Researcher: How does a small protein grip a surface that mixes exposed hydrophobic helical side chains with charged loops and an arginine-rich tail? The target is a GIY-YIG nuclease family protein from Burkholderiaceae, possibly just one domain of it, and the design is a 78-residue minibinder.

Target: MTYYIYVLRLSGGNYYVGLTSGRPSRRIEQHGGRHGAAWTRLHPPLELVETIDTRTTDQEKASLHESMVTWKYMQRYGWQRVRGGYFCTCDEGATRKNLEAHGFFEAPLTRTR

Starting binder: QTKTLKIKPDRPLTLEEAMDLADEFLPGESYTAMKTPKGKLFLILNDPDDPDAPPAADNPDVQISQDKDGTVTIKRNN

Predicted structure:
């Protein structure tokens, strides 16, 4: 069974990007309650923006894809307002350190020849 | 199908230098780049009709890693 990425719009202009090998609808329902991720408890979910079939059963590839989606949302809405993939911790300082370690500030995410 | 190139640079490469070095391996015009937690660089081919969208995980990619002795390995996966 392939992995699915889901993107939630949260209160305050915030976003969450998640990954599941189960049904995205079931995982989204979990985020609507008290037992969702720390970020979605701080910023309650408002709507499902999209789901993406990764078309892979490889967890490393799926996590990379999830993290690229997170990076694209961070580029659009600001990295402070987006969490997911490799960048799940709520703490802003820790998130910045993780982004630096992954090359977020070093080069453009998309390169055209 | 996998092609591998090994290079011994004089110093560790920056992200941009690694991407430039991999340029001859890239089968298309537009790629999204990301480092993994272990420092491996993935260059994944974008959708040509929507290069700003995140690429699918099964698109062709080039992987770039550098070992402790400085050898850079570039692998192309289709």
């Amino acid at each position: 069974m392939t992995y699915y990425i889901y993107v939630l719009r949260l209160s305050g202009g915030n976003y969450y990007v998640g990954l599941t090998s189960g049904r995205p609808s079931r995982r989204i329902e979990q985020h609507g309650g008290r037992h969702g991720a720390a970020w979605t408890r701080l910023h309650p979910p408002l709507e499902l923006v999209e789901t993406i079939d990764t078309r892979t059963t490889d967890q490393e590839k799926a996590s990379l894809h999830e993290s690229m989606v997170t990076w694209k949302y961070m580029q659009r809405y600001g990295w402070q307002r987006v969490r997911g993939g490799y960048f799940c911790t709520c703490d802003e300082g820790a998130t910045r350190k993780n982004l630096e370690a992954h090359g977020f500030f070093e080069a453009p995410l998309t390169r055209t020849r | 199908q996998t092609k591998t190139l090994k290079i011994k640079p004089d110093r560790p490469l920056t992200l941009e230098e690694a991407m430039d070095l991999a340029d001859e391996f890239l089968p298309g015009e537009s790629y999204t780049a990301m480092k993994t937690p272990k420092g491996k660089l993935f260059l994944i081919l974008n959708d040509p009709d929507d290069p700003d969208a995140p690429p699918a995980a099964d698109n062709p990619d080039v992987q770039i890693s550098q070992d402790k002795d400085g050898t850079v390995t570039i692998k192309r996966n289709n």

Modeller: Every structure and binding effect here is a computational prediction, with no experimental measurement behind it. In the starting model, the binder's second and third strands cover the target's helical Leu64 and Met68. Its first helix meets the tail at Arg111 and Arg113, and a long loop reaches Arg55, His65 and Lys72. Each trial is compared with the incumbent, the best design so far.

Researcher: Is Glu29→Val likely to hurt the interaction?

Modeller: Yes, it is predicted to hurt. The binder's Glu29, in a loop, only grazes target Arg111, Thr112 and Arg113, yet the valine variant has no reliable pose. Perhaps the negative charge suits those arginines even at a distance.

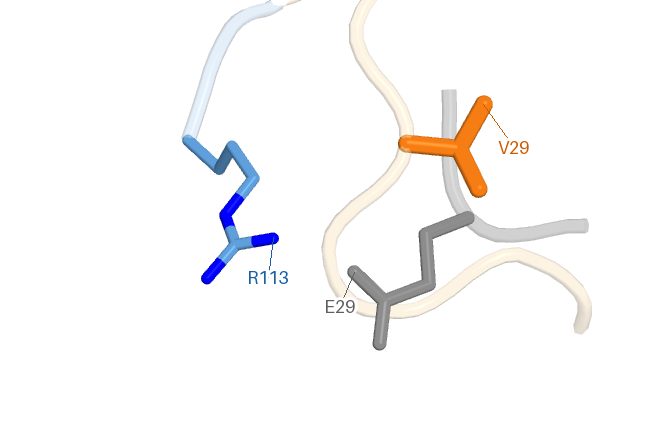
Glu29→Val near target Arg113, with the old side chain gray, the new one orange and target residues blue. Each close-up shows one of several predicted models, with close polar atoms joined by dashes; only those that persist from model to model count as bonds in the text.

Researcher: Could Pro54→Asp weaken it?

Modeller: Yes, weaker binding is expected. The binder's loop residue Pro54 rests on target Val69 and Lys72; with aspartate, placement becomes uncertain. Losing a rigid, nonpolar ring probably outweighs any attraction to the lysine.

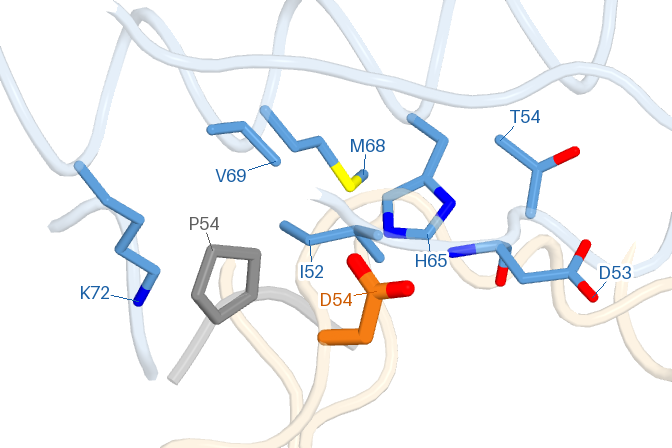
Pro54→Asp laid onto the earlier pose, with target residues including Val69 and Lys72.

Researcher: What's the effect of Ala33→Ile?

Modeller: Negative, as modelled. Ala33, in the binder's second strand, hydrogen-bonds backbone to backbone with target Leu109. The variant finds no dependable fit, possibly because a branched side chain crowds that close approach.

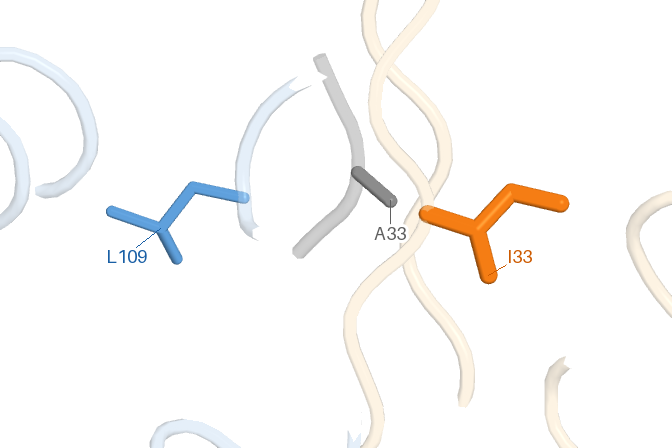
Ala33→Ile laid onto the earlier pose, beside target Leu109.

Researcher: What's the verdict on Ile44→Glu?

Modeller: Unfavorable: weaker predicted binding. From the binder's third strand, Ile44 covers target Leu64 and Met68. Glutamate leaves the docking unresolved, plausibly because burying a charge against hydrophobic side chains costs it its water.

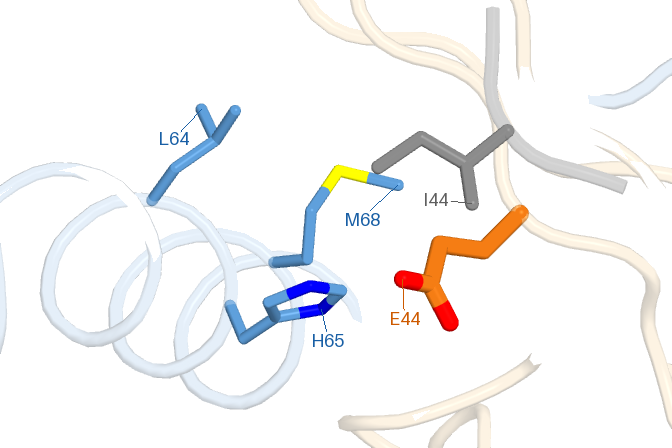
Ile44→Glu with target Leu64, His65 and Met68.

Researcher: Is Asp58→Gln likely to hurt?

Modeller: Yes, the prediction is worse. The binder's loop residue Asp58 lies against target Arg55 and forms a salt bridge with it. Neutral glutamine cannot keep that charge pairing, which may be why no convincing pose emerges.

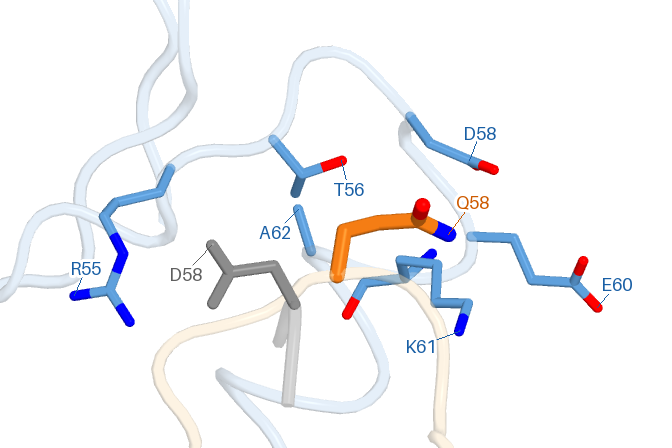
Binder Asp58→Gln laid onto the earlier pose, with target residues including Arg55 and Lys61.

Researcher: Could Ala53→Val weaken the interaction?

Modeller: Yes, it likely does. Ala53, in the same binder loop, hardly reaches target Lys72, and the valine variant cannot be placed with confidence. So faint a contact doesn't explain the loss.

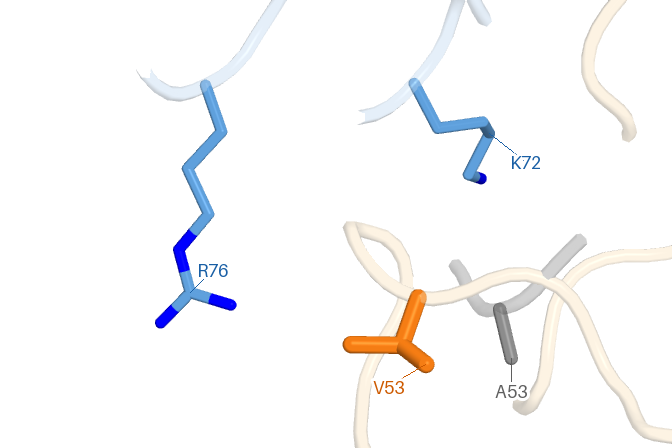
Ala53→Val near target Lys72 and Arg76.

Researcher: And the effect of Met34→Phe?

Modeller: Negative, by prediction. Met34, on the binder's second strand, nestles among target Leu64, Ser67, Met68, Trp71 and Tyr86. Phenylalanine yields no trustworthy complex; a rigid ring may not fit where a flexible chain does.

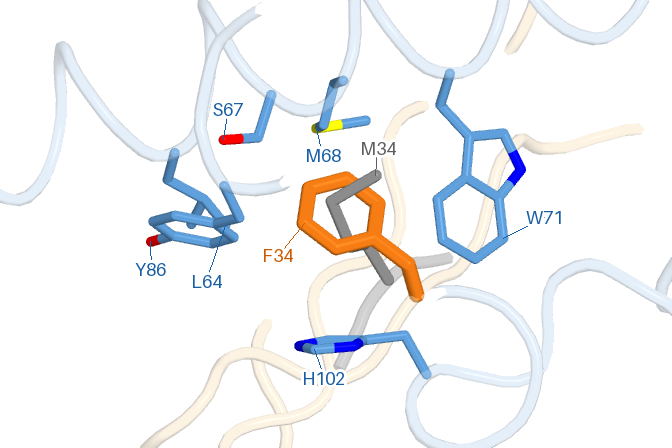
Met34→Phe with target residues including Met68, Trp71 and Tyr86.

Researcher: What's the verdict on Met34→Leu?

Modeller: Unfavorable: weaker computed binding. Leucine is close to methionine in size, yet it also gives no settled pose. Together, these variants suggest the pocket needs a slender, unbranched chain as well as hydrophobicity.

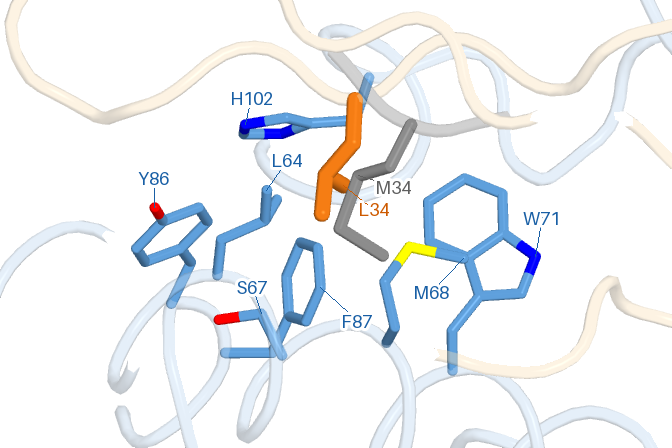
Met34→Leu with target residues including Met68, Trp71 and Phe87.

Researcher: Is Phe42→Tyr likely to hurt?

Modeller: No, it should help, according to the prediction. On the binder's third strand, Phe42 touches target Leu64, while Tyr42 covers Met68 too. Binder Met34 adds contact with target Phe87, and Lys35 pairs its backbone with that of target His102, though Ala57 loses its backbone hydrogen bond to target His65. The gain may come from better seating, since the hydroxyl has no evident partner. Tyr42 joins the incumbent.

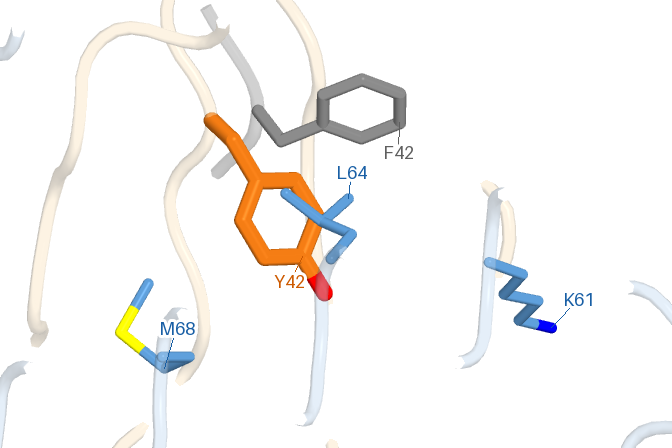
Phe42→Tyr with target Lys61, Leu64 and Met68.

Researcher: Could Pro55→Phe weaken the interaction?

Modeller: Yes, the predicted loss is large. The binder's loop residue Pro55 leans on target Met68 and makes a backbone hydrogen bond to His65. No credible pose remains with phenylalanine, which may both loosen the loop and crowd the helix.

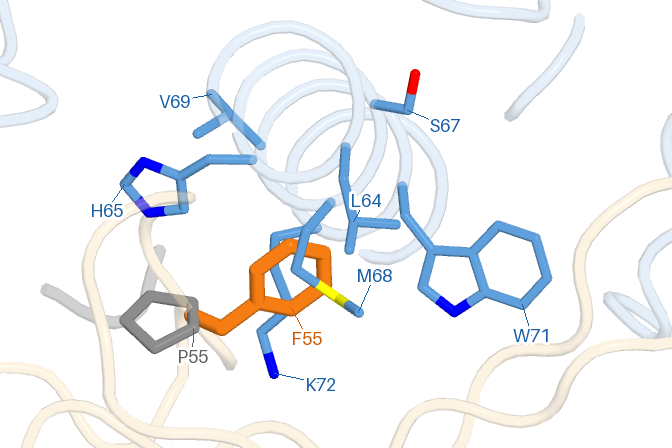
Pro55→Phe laid onto the earlier pose, with target residues including His65 and Met68.

Researcher: What's the effect of Ala57→Tyr?

Modeller: Strongly negative in the model. Ala57, further along that binder loop, tucks against target Thr54 and His65. The variant's position is unclear, and I suspect the space is too tight for an aromatic ring.

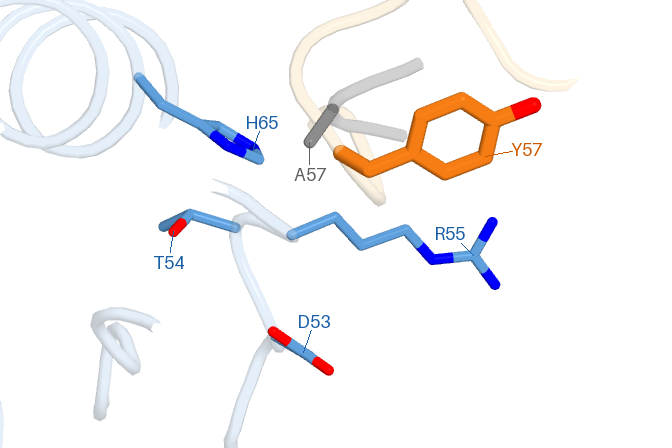
Ala57→Tyr with target Asp53, Thr54, Arg55 and His65.

Researcher: The verdict on Tyr42→Pro?

Modeller: Unfavorable: much weaker predicted binding, with no reliable docking. Proline removes the binder's aromatic cover over target Leu64 and Met68. It also lacks a backbone NH, so it may disrupt the binder's sheet.

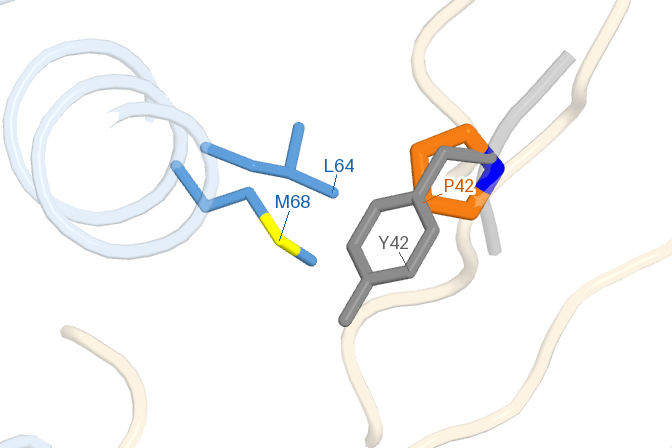
Tyr42→Pro with target Leu64 and Met68.

Researcher: Is Asn46→Gln likely to hurt?

Modeller: Yes, it is expected to hurt badly. The binder's loop residue Asn46 hydrogen-bonds to target Lys72. Glutamine offers the same amide on a longer chain, but the pose becomes doubtful, suggesting that reach matters here.

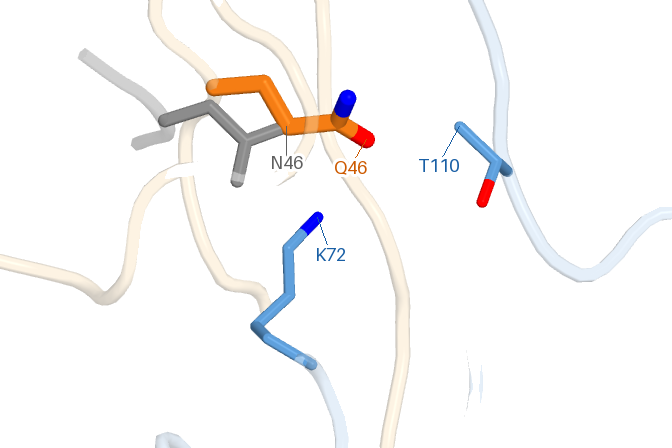
Asn46→Gln with target Lys72 and Thr110.

Researcher: Could Ile44→Leu weaken the interaction?

Modeller: Yes, it likely weakens it. Either residue contacts target Met68, but the binder shifts. Its Met34 picks up target Leu64, Lys35 makes a backbone hydrogen bond to His102, and Lys40 forms a salt bridge with Glu60. Meanwhile binder Leu15 leaves target Glu106, and Thr32 loses both its packing and its hydrogen bond with target Lys72. Given the glutamate result too, this position seems to need isoleucine's shape as well as its nonpolar character.

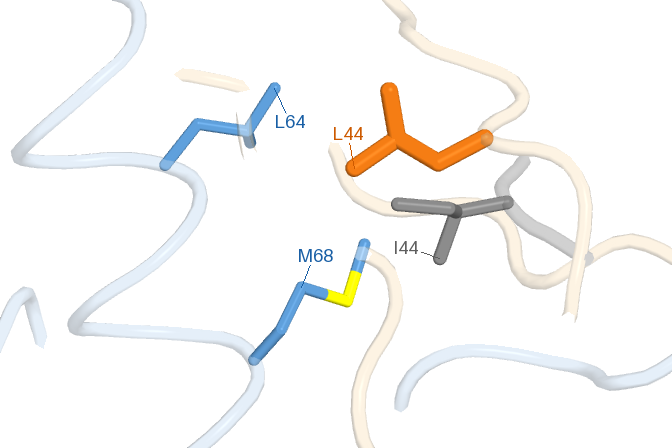
Ile44→Leu with target Leu64 and Met68.

Researcher: What's the effect of Lys35→Leu?

Modeller: Positive, as computed. On the binder's second strand, leucine keeps lysine's packing and backbone pairing with target His102 but gives up a salt bridge to Glu106. Binder Met19 also loses contact with target Arg111, while Tyr31 and Ala33 lose their backbone pairing with target Arg111 and Leu109. Those losses don't explain an improvement; possibly a nonpolar side chain sits better against the histidine. The incumbent now carries Tyr42 and Leu35.

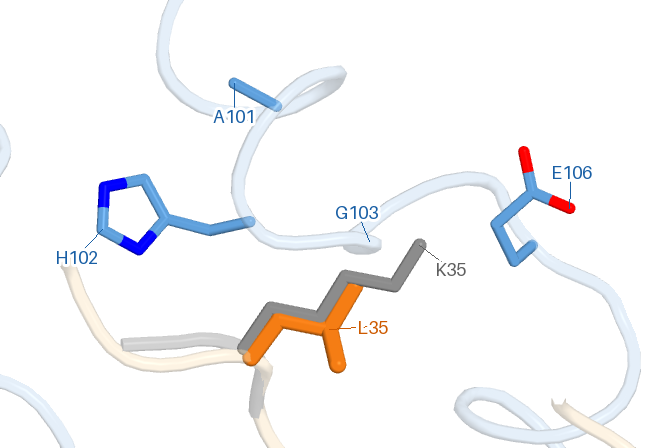
Lys35→Leu with target Ala101, His102, Gly103 and Glu106.

Researcher: What's the verdict on Pro55→Phe in this incumbent?

Modeller: Unfavorable: far weaker predicted binding. Here binder Pro55 offers only its backbone hydrogen bond to target His65, yet phenylalanine again leaves placement uncertain. That hints that proline's role is to shape the loop.

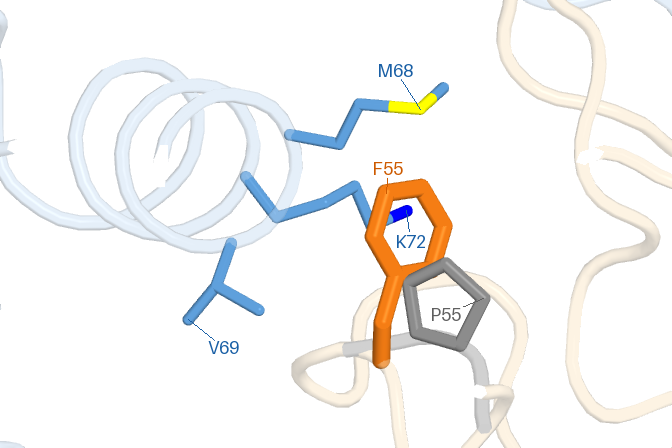
Pro55→Phe with target Met68, Val69 and Lys72.

Researcher: Is Tyr31→Ser likely to hurt?

Modeller: No, it is predicted to help. Tyr31, in the binder's second strand, lies against target Arg113, whereas serine scarcely touches it. Reduced contact doesn't account for the gain, although a smaller residue might let the tail settle more comfortably. Ser31 is carried forward with Tyr42 and Leu35.

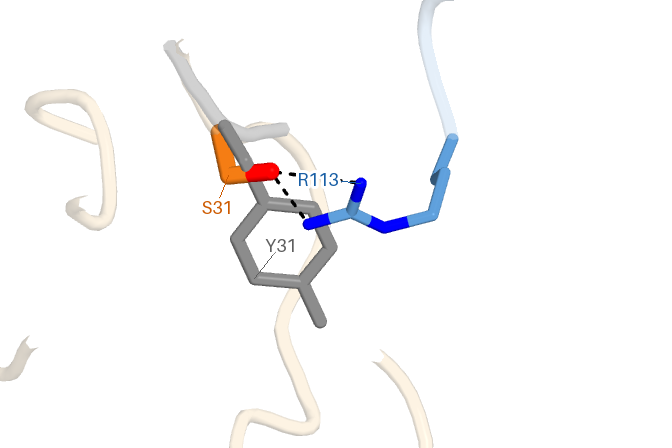
Tyr31→Ser beside target Arg113.

Researcher: Could Leu35→Arg weaken the interaction?

Modeller: Yes, sharply, in the prediction. Arginine still lies against target His102 and hydrogen-bonds to it, but the backbone-to-backbone pairing is gone. Binder Gly28 and Ser31 gain backbone pairing with target Arg113 and Arg111, and Met19 regains Arg111. However, binder Leu15 and Met19 lose target Pro108, and Pro54 loses target Ile52. With leucine beating both lysine and arginine, a long cationic chain seems ill suited here.

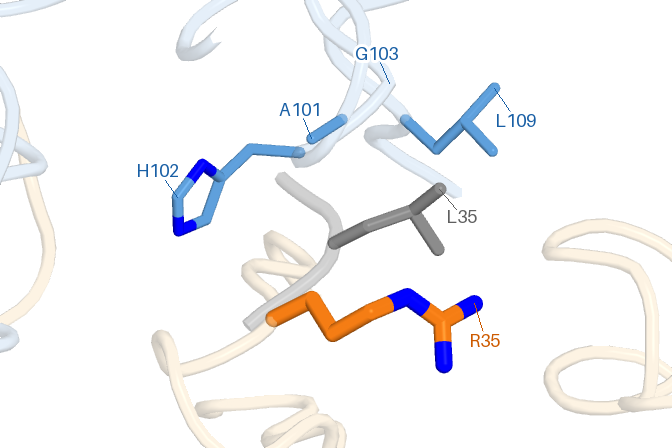
Leu35→Arg with target Ala101, His102, Gly103 and Leu109.

Researcher: Which design is best overall?

Modeller: The one with Tyr31→Ser + Lys35→Leu + Phe42→Tyr. It is predicted to bind far better than the starting design, and its interface is modelled with confidence.

Final binder: QTKTLKIKPDRPLTLEEAMDLADEFLPGESSTAMLTPKGKLYLILNDPDDPDAPPAADNPDVQISQDKDGTVTIKRNN

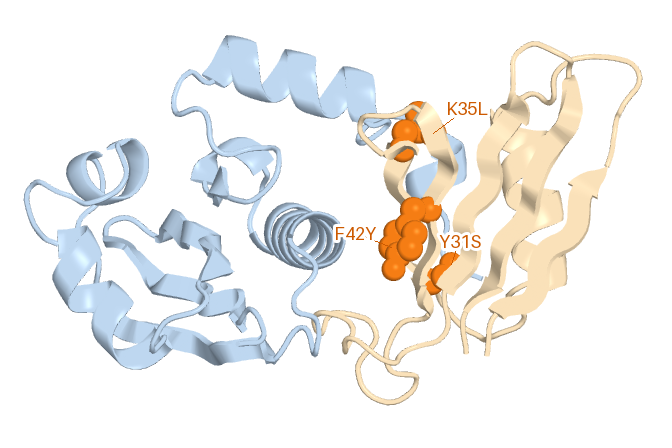
The whole final complex, with the target pale blue, the binder pale orange and side chains that differ from the start as orange spheres.

Researcher: So what does this target want from a binder?

Modeller: The predictions favor a closely fitted hydrophobic center. That means flexible methionine at binder position 34, among target Met68, Trp71, Tyr86 and Phe87, and tyrosine at 42 over target Leu64 and Met68, with isoleucine kept at 44. They favor leucine at 35 against target His102 and a small serine at 31.

Around that center, binder Thr32 and Asn46 offer short polar groups to target Lys72. Binder Leu15 and Met19 cover target Pro108 and Leu109, while acidic Asp20 and Asp23 meet target Arg111 and Arg113, although those binder positions go untested.

The predictions also favor keeping the binder's prolines at 54 and 55, alanines at 33, 53 and 57, and acidic residues at 29 and 58. They argue against bulk at those proline and alanine sites, charge at 35 or 44, proline at 42, and assuming that a similar side chain will serve at 34, 44 or 46.